Q: The target is a NusG-like N-terminal domain-containing protein from Bacteroidota, possibly a single domain of it: MPDRIIHMRGGAQFHETQNDFTKKAWHVFYLRPRNERIATRLISNHGYEVFCPAIPKSRLWKNRQRKKIWFPLFPNYLFVFTYHHEIYTIRRISQVVNFVSFAGKPSTITEKEVDGIRKMLELGNVITVENQFSSGEHVRIVSGPLKGHEGILVKRQNKSRFGIRLKAISHSVFIDICQSDLEKLKKAH

The starting design is a 67-residue minibinder: SVEAFVERLIALGKRGEINFQQAFSLLFEYFQENGLDTDSDEFRALIDRLHQKFVENAEEKARAAEQ

Backbone model:
């Protein structure tokens, strides 16, 4: 997407690469335990675009009453669509421990990854999250709401499941899939 | 010690016995139980290190499984 934001917004040294700081991205943050809702509300109220996906679960409550409780899909994580420089401001929020980094560089997730998770949530199928180390067939979705997404096909409990990997946090998100909606690919590069 | 505890969490993660969220919570509880500051740069650096190790382990497992 073209960026209309002034490229000189950062307070960095004169020789920083301006293109890297003029483009918004989905930055990744660690949160204190069980602070996902509070952090989402606080950061959103400061004008940031926040992504904290959650699924509803029925819990048996006192006196046999069932209640719908929203559980974060990725406990302790929050995603914010913002400029690189603003990650340091967000880090100062008390519920935020730090931004995620790898090899000294702040981590991001792609808009495609965010889109995939949003569409999985909209489908209403059972979603599971795994720290997945197992191999599976590399596939592309060719029909349906997830069309164009690539990932891993695995067999679990007599069902085909399609997985999207969030490399920045080493999590995989799986959903039931029909084999007729996918095509196999060669191994990922 | 803190370092010994962190190395134990990393080892458990490499064996697949805990995930990052569990390791995070255990380190957070360790700091609280020992009166250590969870707002410190030290805590922040240890969480960064844990996360990096869990990501590396997942990537190594994925590469090995692809054959």
């Amino acid at each position: 997407m073209p960026d209309r934001i002034i490229h000189m917004r950062g307070g960095a040294q004169f020789h920083e690469t301006q293109n890297d700081f003029t483009k918004k991205a989905w930055h990744v943050f660690y949160l204190r335990p069980r602070n996902e809702r509070i952090a989402t509300r606080l950061i959103s109220n400061h004008g940031y675009e926040v992504f904290c996906p959650a699924i509803p679960k029925s819990r048996l409550w006192k006196n046999r009453q069932r209640k719908k409780i929203w559980f974060p899909l990725f406990p302790n994580y929050l995603f914010v669509f913002t400029y690189h420089h603003e990650i340091y401001t967000i880090r100062r929020i008390s519920q935020v421990v730090n931004f995620v980094s790898f090899a000294g560089k702040p981590s991001t997730i792609t808009e495609k990854e965010v889109d995939g998770i949003r569409k999985m949530l909209e489908l209403g199928n059972v979603i599971t999250v795994e720290n997945q180390f197992s191999s599976g067939e590399h596939v592309r979705i060719v029909s349906g709401p997830l069309k164009g997404h690539e990932g891993i096909l695995v067999k679990r409990q007599n069902k085909s499941r399609f997985g999207i990997r969030l490399k920045a946090i080493s999590h995989s998100v799986f959903i039931d899939i029909c084999q007729s909606d996918l095509e196999k690919l060669k191994k990922a590069h | 010690s803190v370092e010994a505890f962190v190395e134990r969490l990393i080892a458990l993660g490499k064996r697949g016995e805990i995930n990052f969220q569990q390791a995070f919570s255990l380190l957070f509880e360790y700091f609280q139980e020992n009166g250590l500051d969870t707002d410190s740069d030290e805590f922040r650096a240890l969480i960064d290190r844990l996360h990096q190790k869990f990501v590396e382990n997942a990537e190594e497992k994925a590469r090995a499984a692809e054959q």

How does it sit?

A: Its second helix lays Phe20, Phe24 and Phe28 against a target surface that includes Tyr30, Pro33, Tyr77 and Val97. Its third helix runs past target Val97, Asn98 and Phe102, and Asp39, in the connecting loop, forms a salt bridge with target Arg32. All structures and outcomes here are computed predictions, untested by experiment.

Q: Round one is Ile47Val, in the third helix, where isoleucine rests on target Tyr30. What happens?

A: It is predicted to be neutral and is not kept. Valine touches target Tyr30 and Val97, while binder Gln52 loses target Phe102. A slightly smaller hydrophobic side chain seems to suffice.

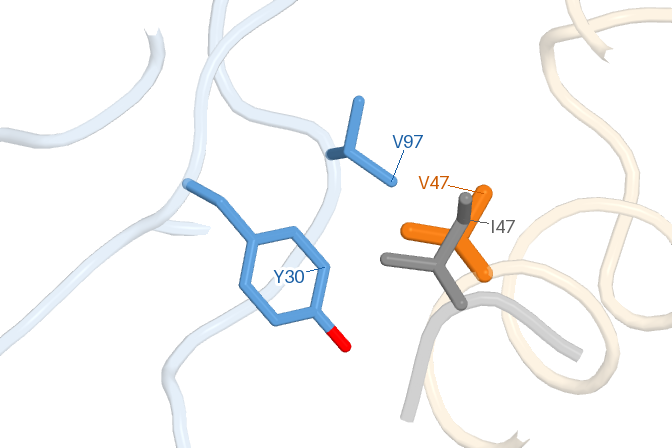
Ile47Val beside target Tyr30 and Val97, with the old side chain gray, the new one orange and target residues blue. Here and below, any dashes link polar atoms that lie close in one sampled model; the discussion ignores those that don't recur across predictions.

Q: Next is Gln67Ser, at the binder's tip, which has no steady target contact.

A: It scores level with the start, which stays the working design. Serine finds no lasting partner either, though binder Glu59 now meets target Phe133.

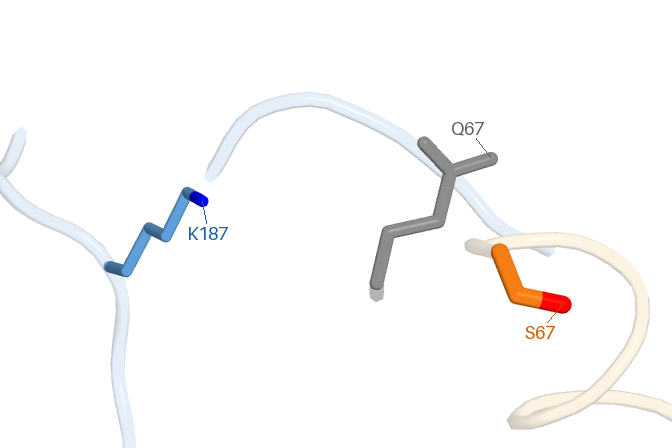
Gln67Ser near target Lys187.

Q: What about Ala62Tyr, late in the third helix, where alanine only grazes target Phe133?

A: Predicted affinity increases, and this becomes the working design. Tyrosine packs against Phe133, probably covering a hydrophobic surface that alanine is too short to bury.

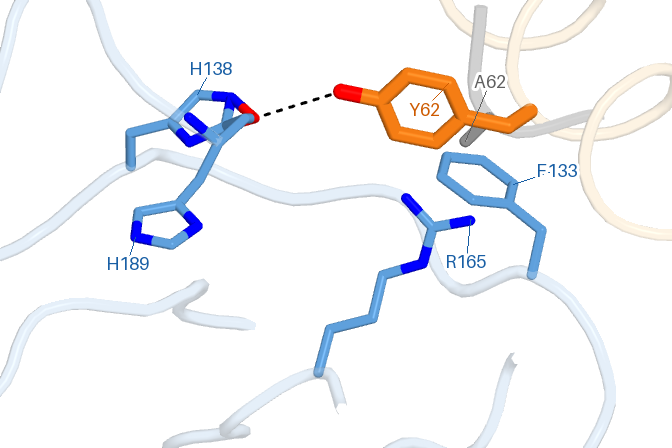
Ala62Tyr with target Phe133, His138 and Arg165.

Q: Round four pairs Phe43Glu with Tyr62Glu. These third-helix rings lie on target Val97 and Phe133, respectively.

A: The pair scores far below the working design. Glu62 keeps Phe133 and forms salt bridges with target Arg165 and Lys167, but Glu43 has no steady contact. The new charge pairs may not repay the lost hydrophobic packing, though neither mutation is tested alone.

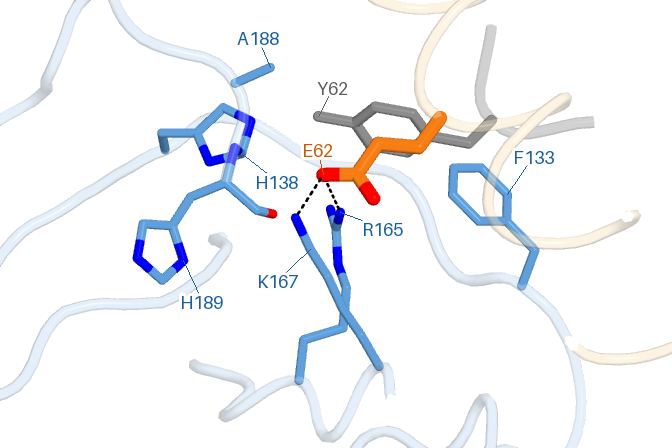
Tyr62Glu with target Phe133, Arg165 and Lys167.

Q: Now come Gln21Val and Phe28Pro, in the second helix. Gln21 hydrogen-bonds to target Asn131, His171 and the Pro75 backbone, and Phe28 leans on target Arg32 and Pro33.

A: They are predicted to be strongly deleterious, and no reliable binding pose emerges. Valine's side chain cannot hydrogen-bond, and proline removes a ring and may distort the helix, so either could be responsible.

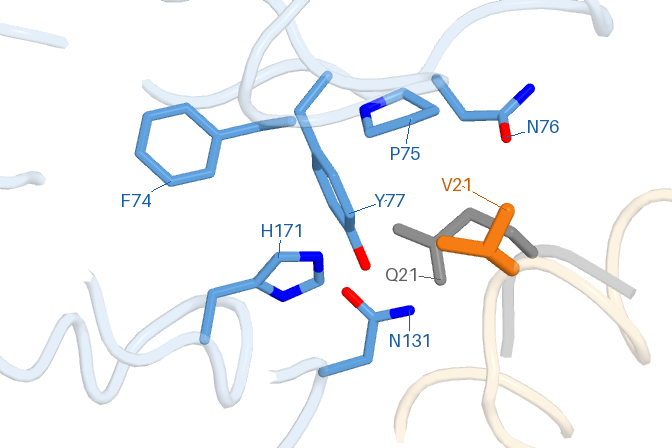
Gln21Val with target Pro75, Asn131 and His171.

Q: How does Val55Phe fare? This third-helix valine just brushes target Phe102, Ala168, Ile169 and Ser170.

A: Predicted affinity decreases, so Val55 stays. The ring packs on Phe102, and binder Arg44 moves away from the like charge of target Arg91. Both look favorable, so the contacts leave the drop unexplained.

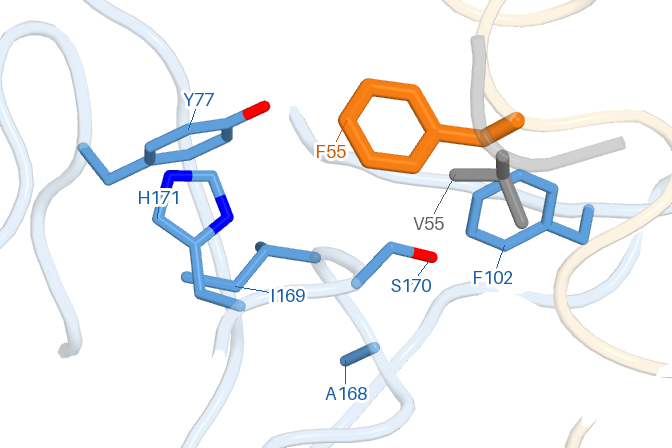
Val55Phe with target Phe102, Ala168, Ile169 and Ser170.

Q: Round seven combines Gly16Thr and Tyr62Leu. The loop glycine hardly reaches target Gln132, and the tyrosine sits on target Phe133.

A: This scores above the working design, and both mutations carry forward. Thr16 has no steady contact, while Leu62 packs on target Phe133, Ser135 and Arg165. Binder Val55 also settles on target Phe102, and binder Glu66 forms a salt bridge with Arg165. Leucine may seat the helix more snugly, but threonine could contribute indirectly.

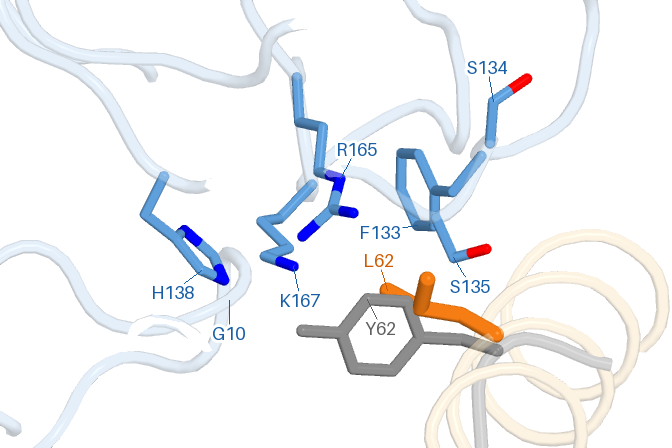
Tyr62Leu with target Phe133, Ser135 and Arg165.

Q: And Gln21Ser with Ile47Leu? Gln21 bonds to target Pro75, Asn131 and His171, and Ile47 touches target Tyr30.

A: The combination is predicted to be deleterious and is dropped. Leu47 keeps Tyr30 and adds target Val97, but Ser21 retains only the Pro75 backbone bond, and binder Thr38 loses a bond to target Arg32. Serine is probably too short for glutamine's other partners.

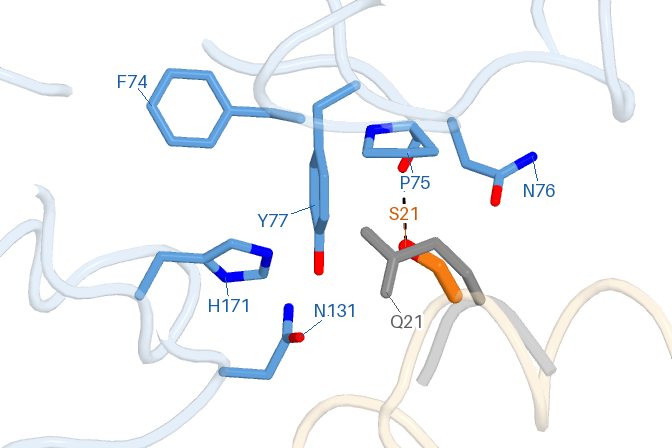
Gln21Ser with target Pro75, Asn131 and His171.

Q: Round nine brings Gln21Ala and His51Tyr. Gln21 has the same bonds, while His51, in the third helix, packs against and hydrogen-bonds to target Tyr30 and Tyr77.

A: Predicted affinity decreases sharply, leaving no trustworthy pose. Alanine lacks a polar group, and tyrosine may be too long to reproduce histidine's bonds, but their effects cannot be separated.

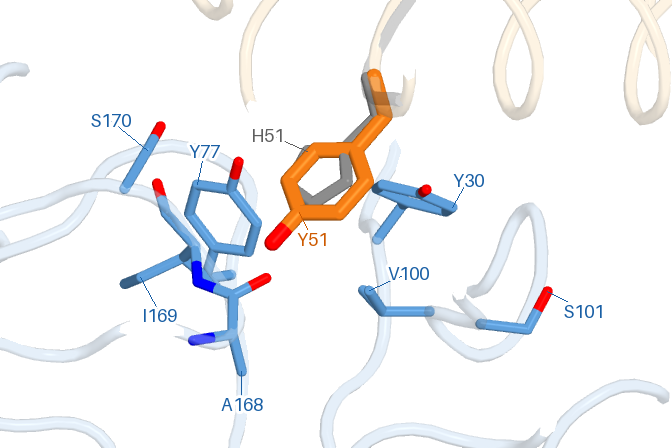
His51Tyr overlaid on the working design's pose, with target Tyr30 and Tyr77.

Q: What of Val55Met with Glu66Lys? Val55 now lies on target Phe102, and Glu66, near the third helix's end, pairs with target Arg165.

A: They score below the working design. Methionine reaches target Phe102, Ala168, Ile169 and Ser170, but Lys66 has no stable partner. Reversing the charge near an arginine plausibly costs more than any gain in packing.

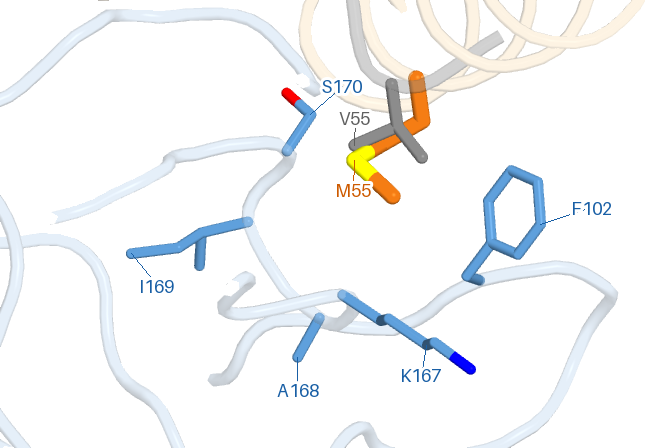
Val55Met with target Phe102, Ala168, Ile169 and Ser170.

Q: Next, Gln21Glu alters that hydrogen-bonding glutamine, and Glu59Asn shortens a third-helix residue resting on target Phe133.

A: A large decrease in predicted affinity follows. Glu21 touches target Pro75 but makes none of the hydrogen bonds, perhaps because a carboxylate cannot donate them as an amide does. Asn59 only skims target Phe102 and Phe133, which may add to the loss.

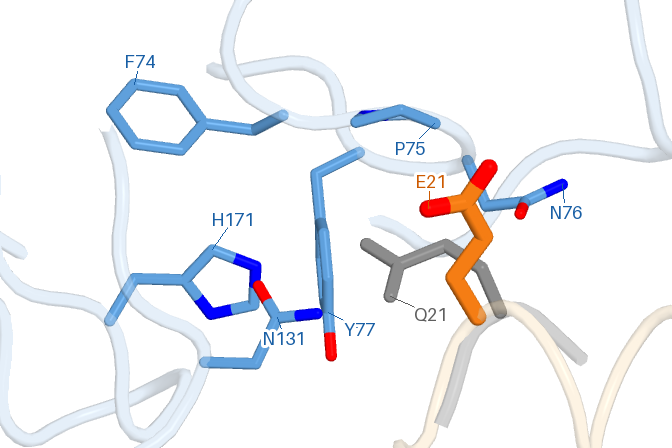
Gln21Glu with target Pro75, Asn131 and His171.

Q: Round twelve is Phe24Val with Glu59Trp. Phe24, in the second helix, contacts target Asn76 and Val97, and Glu59 contacts target Phe133.

A: Together they are predicted to be neutral, and neither is kept. Val24 touches target Tyr30 instead, and binder Gln21 loses its bond to target His171. Trp59 spreads across target Phe14, Phe133 and Lys167, so a gain there may offset a loss around the second helix.

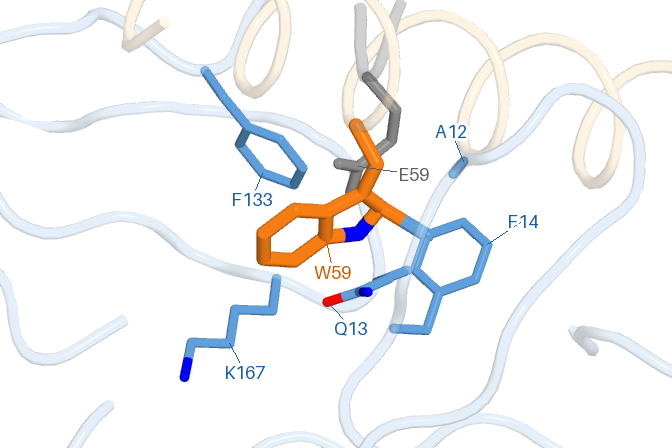
Glu59Trp with target Phe14, Phe133 and Lys167.

Q: How about Phe28Arg with Leu62Phe? Phe28 covers target Arg32 and Pro33, and Leu62 covers target Phe133, Ser135 and Arg165.

A: They score far below the working design, with no dependable pose. Placing arginine beside target Arg32 is the likelier cause, since position 62 accepts a tyrosine ring in round three, but that remains an inference.

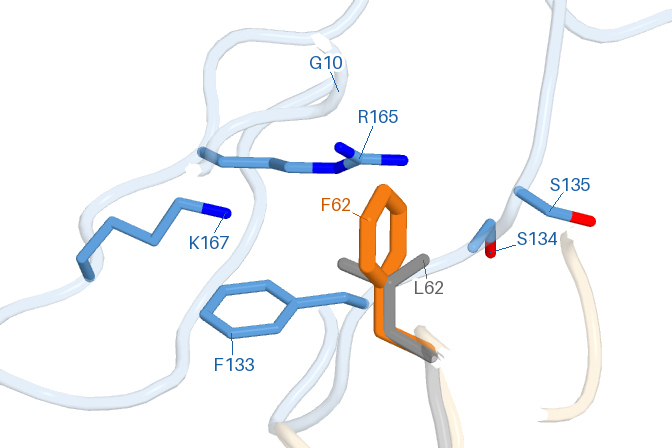
Leu62Phe overlaid on the working design's pose, with target Phe133, Ser135 and Arg165.

Q: Then Phe24Trp and Phe43Trp enlarge rings that both touch target Val97, with Phe24 also on target Asn76.

A: The pair is predicted to be strongly deleterious. Trp24 meets target Arg32, Pro33 and Val97, Trp43 has no steady contact, and binder Phe20 loses target Tyr30. The extra bulk may disturb how the helices sit, despite new hydrogen bonds from binder Asp48 to Tyr30.

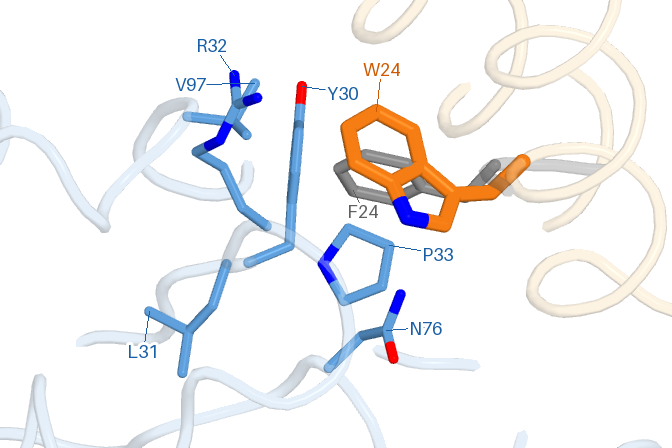
Phe24Trp with target Arg32, Pro33, Asn76 and Val97.

Q: Round fifteen joins Asn19Asp with Val55Phe. Asn19, in the loop before the second helix, touches target Asn131, and Val55 touches target Phe102.

A: Predicted affinity increases, and both enter the working design. Asp19 adds a hydrogen bond to Asn131, and Phe55 packs on target Phe102, Phe133 and Ser170. Val55Phe alone scores below the working design in round six, so the gain may come from Asp19, or from the ring fitting differently now that Thr16 and Leu62 are present.

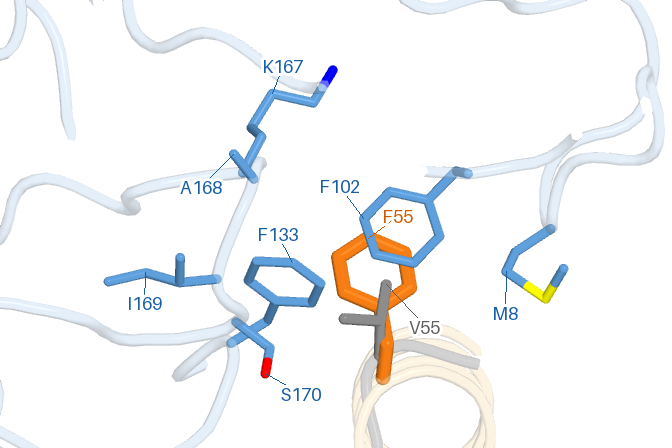
Val55Phe with target Phe102, Phe133 and Ser170.

Q: What happens with Gln21Ser and His51Tyr? Gln21 still bonds to target Pro75, Asn131 and His171, while His51 bonds to target Tyr30 and Tyr77 and touches Phe102.

A: They score far below the working design. Ser21 again keeps only the Pro75 backbone bond. Tyr51 still packs on Tyr30, but its hydrogen bonds go to target His15 and the Ala168 backbone, apparently poor substitutes for the original network.

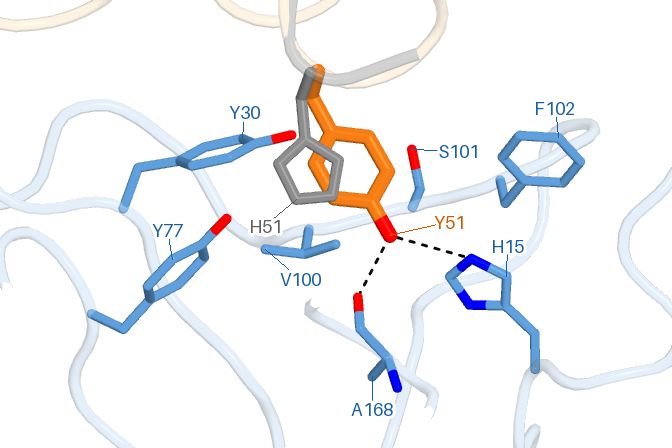
His51Tyr with target His15, Tyr30, Tyr77 and Ala168.

Q: Which design is best overall?

A: The one from round fifteen, with Gly16Thr, Asn19Asp, Val55Phe and Ala62Leu. It scores far above the start and has a confidently predicted interface.

Its sequence is: SVEAFVERLIALGKRTEIDFQQAFSLLFEYFQENGLDTDSDEFRALIDRLHQKFFENAEEKLRAAEQ

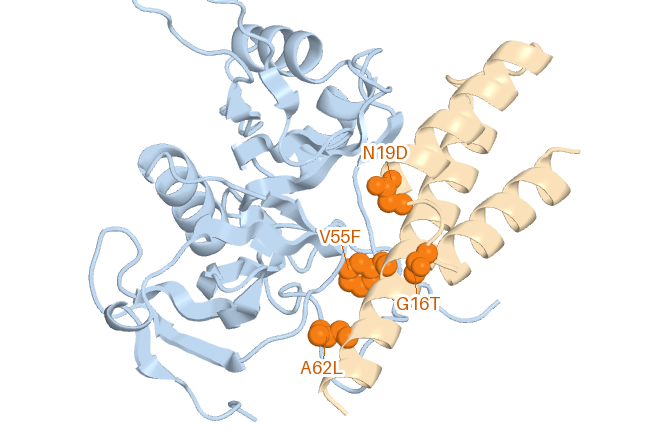
The final complex, with the target pale blue, the binder pale orange and side chains that differ from the start as orange spheres.

Q: So what does this target want from a binder?

A: The predictions favor a hydrophobic core of binder Phe20, Phe24, Phe28, Phe43 and Ile47 over target Tyr30, Pro33, Tyr77 and Val97, with valine tolerated at 47. They also favor precise polar partners: binder Gln21 for target Pro75, Asn131 and His171, and binder His51 for target Tyr30 and Tyr77. Every variant replacing either scores below its working design, though always alongside another mutation.

The clearest opportunity is target Phe133, best covered by leucine or tyrosine at binder position 62. Phe55 suits that patch only in context, appearing with Asp19 in the best design. Acidic binder Asp39 and Glu66 complement target Arg32 and Arg165.

The paired mutations suggest avoiding charge at binder positions 21, 28 and 43, proline at 28, lysine at 66, and tryptophan at both 24 and 43. Extra contacts alone do not ensure higher predicted affinity.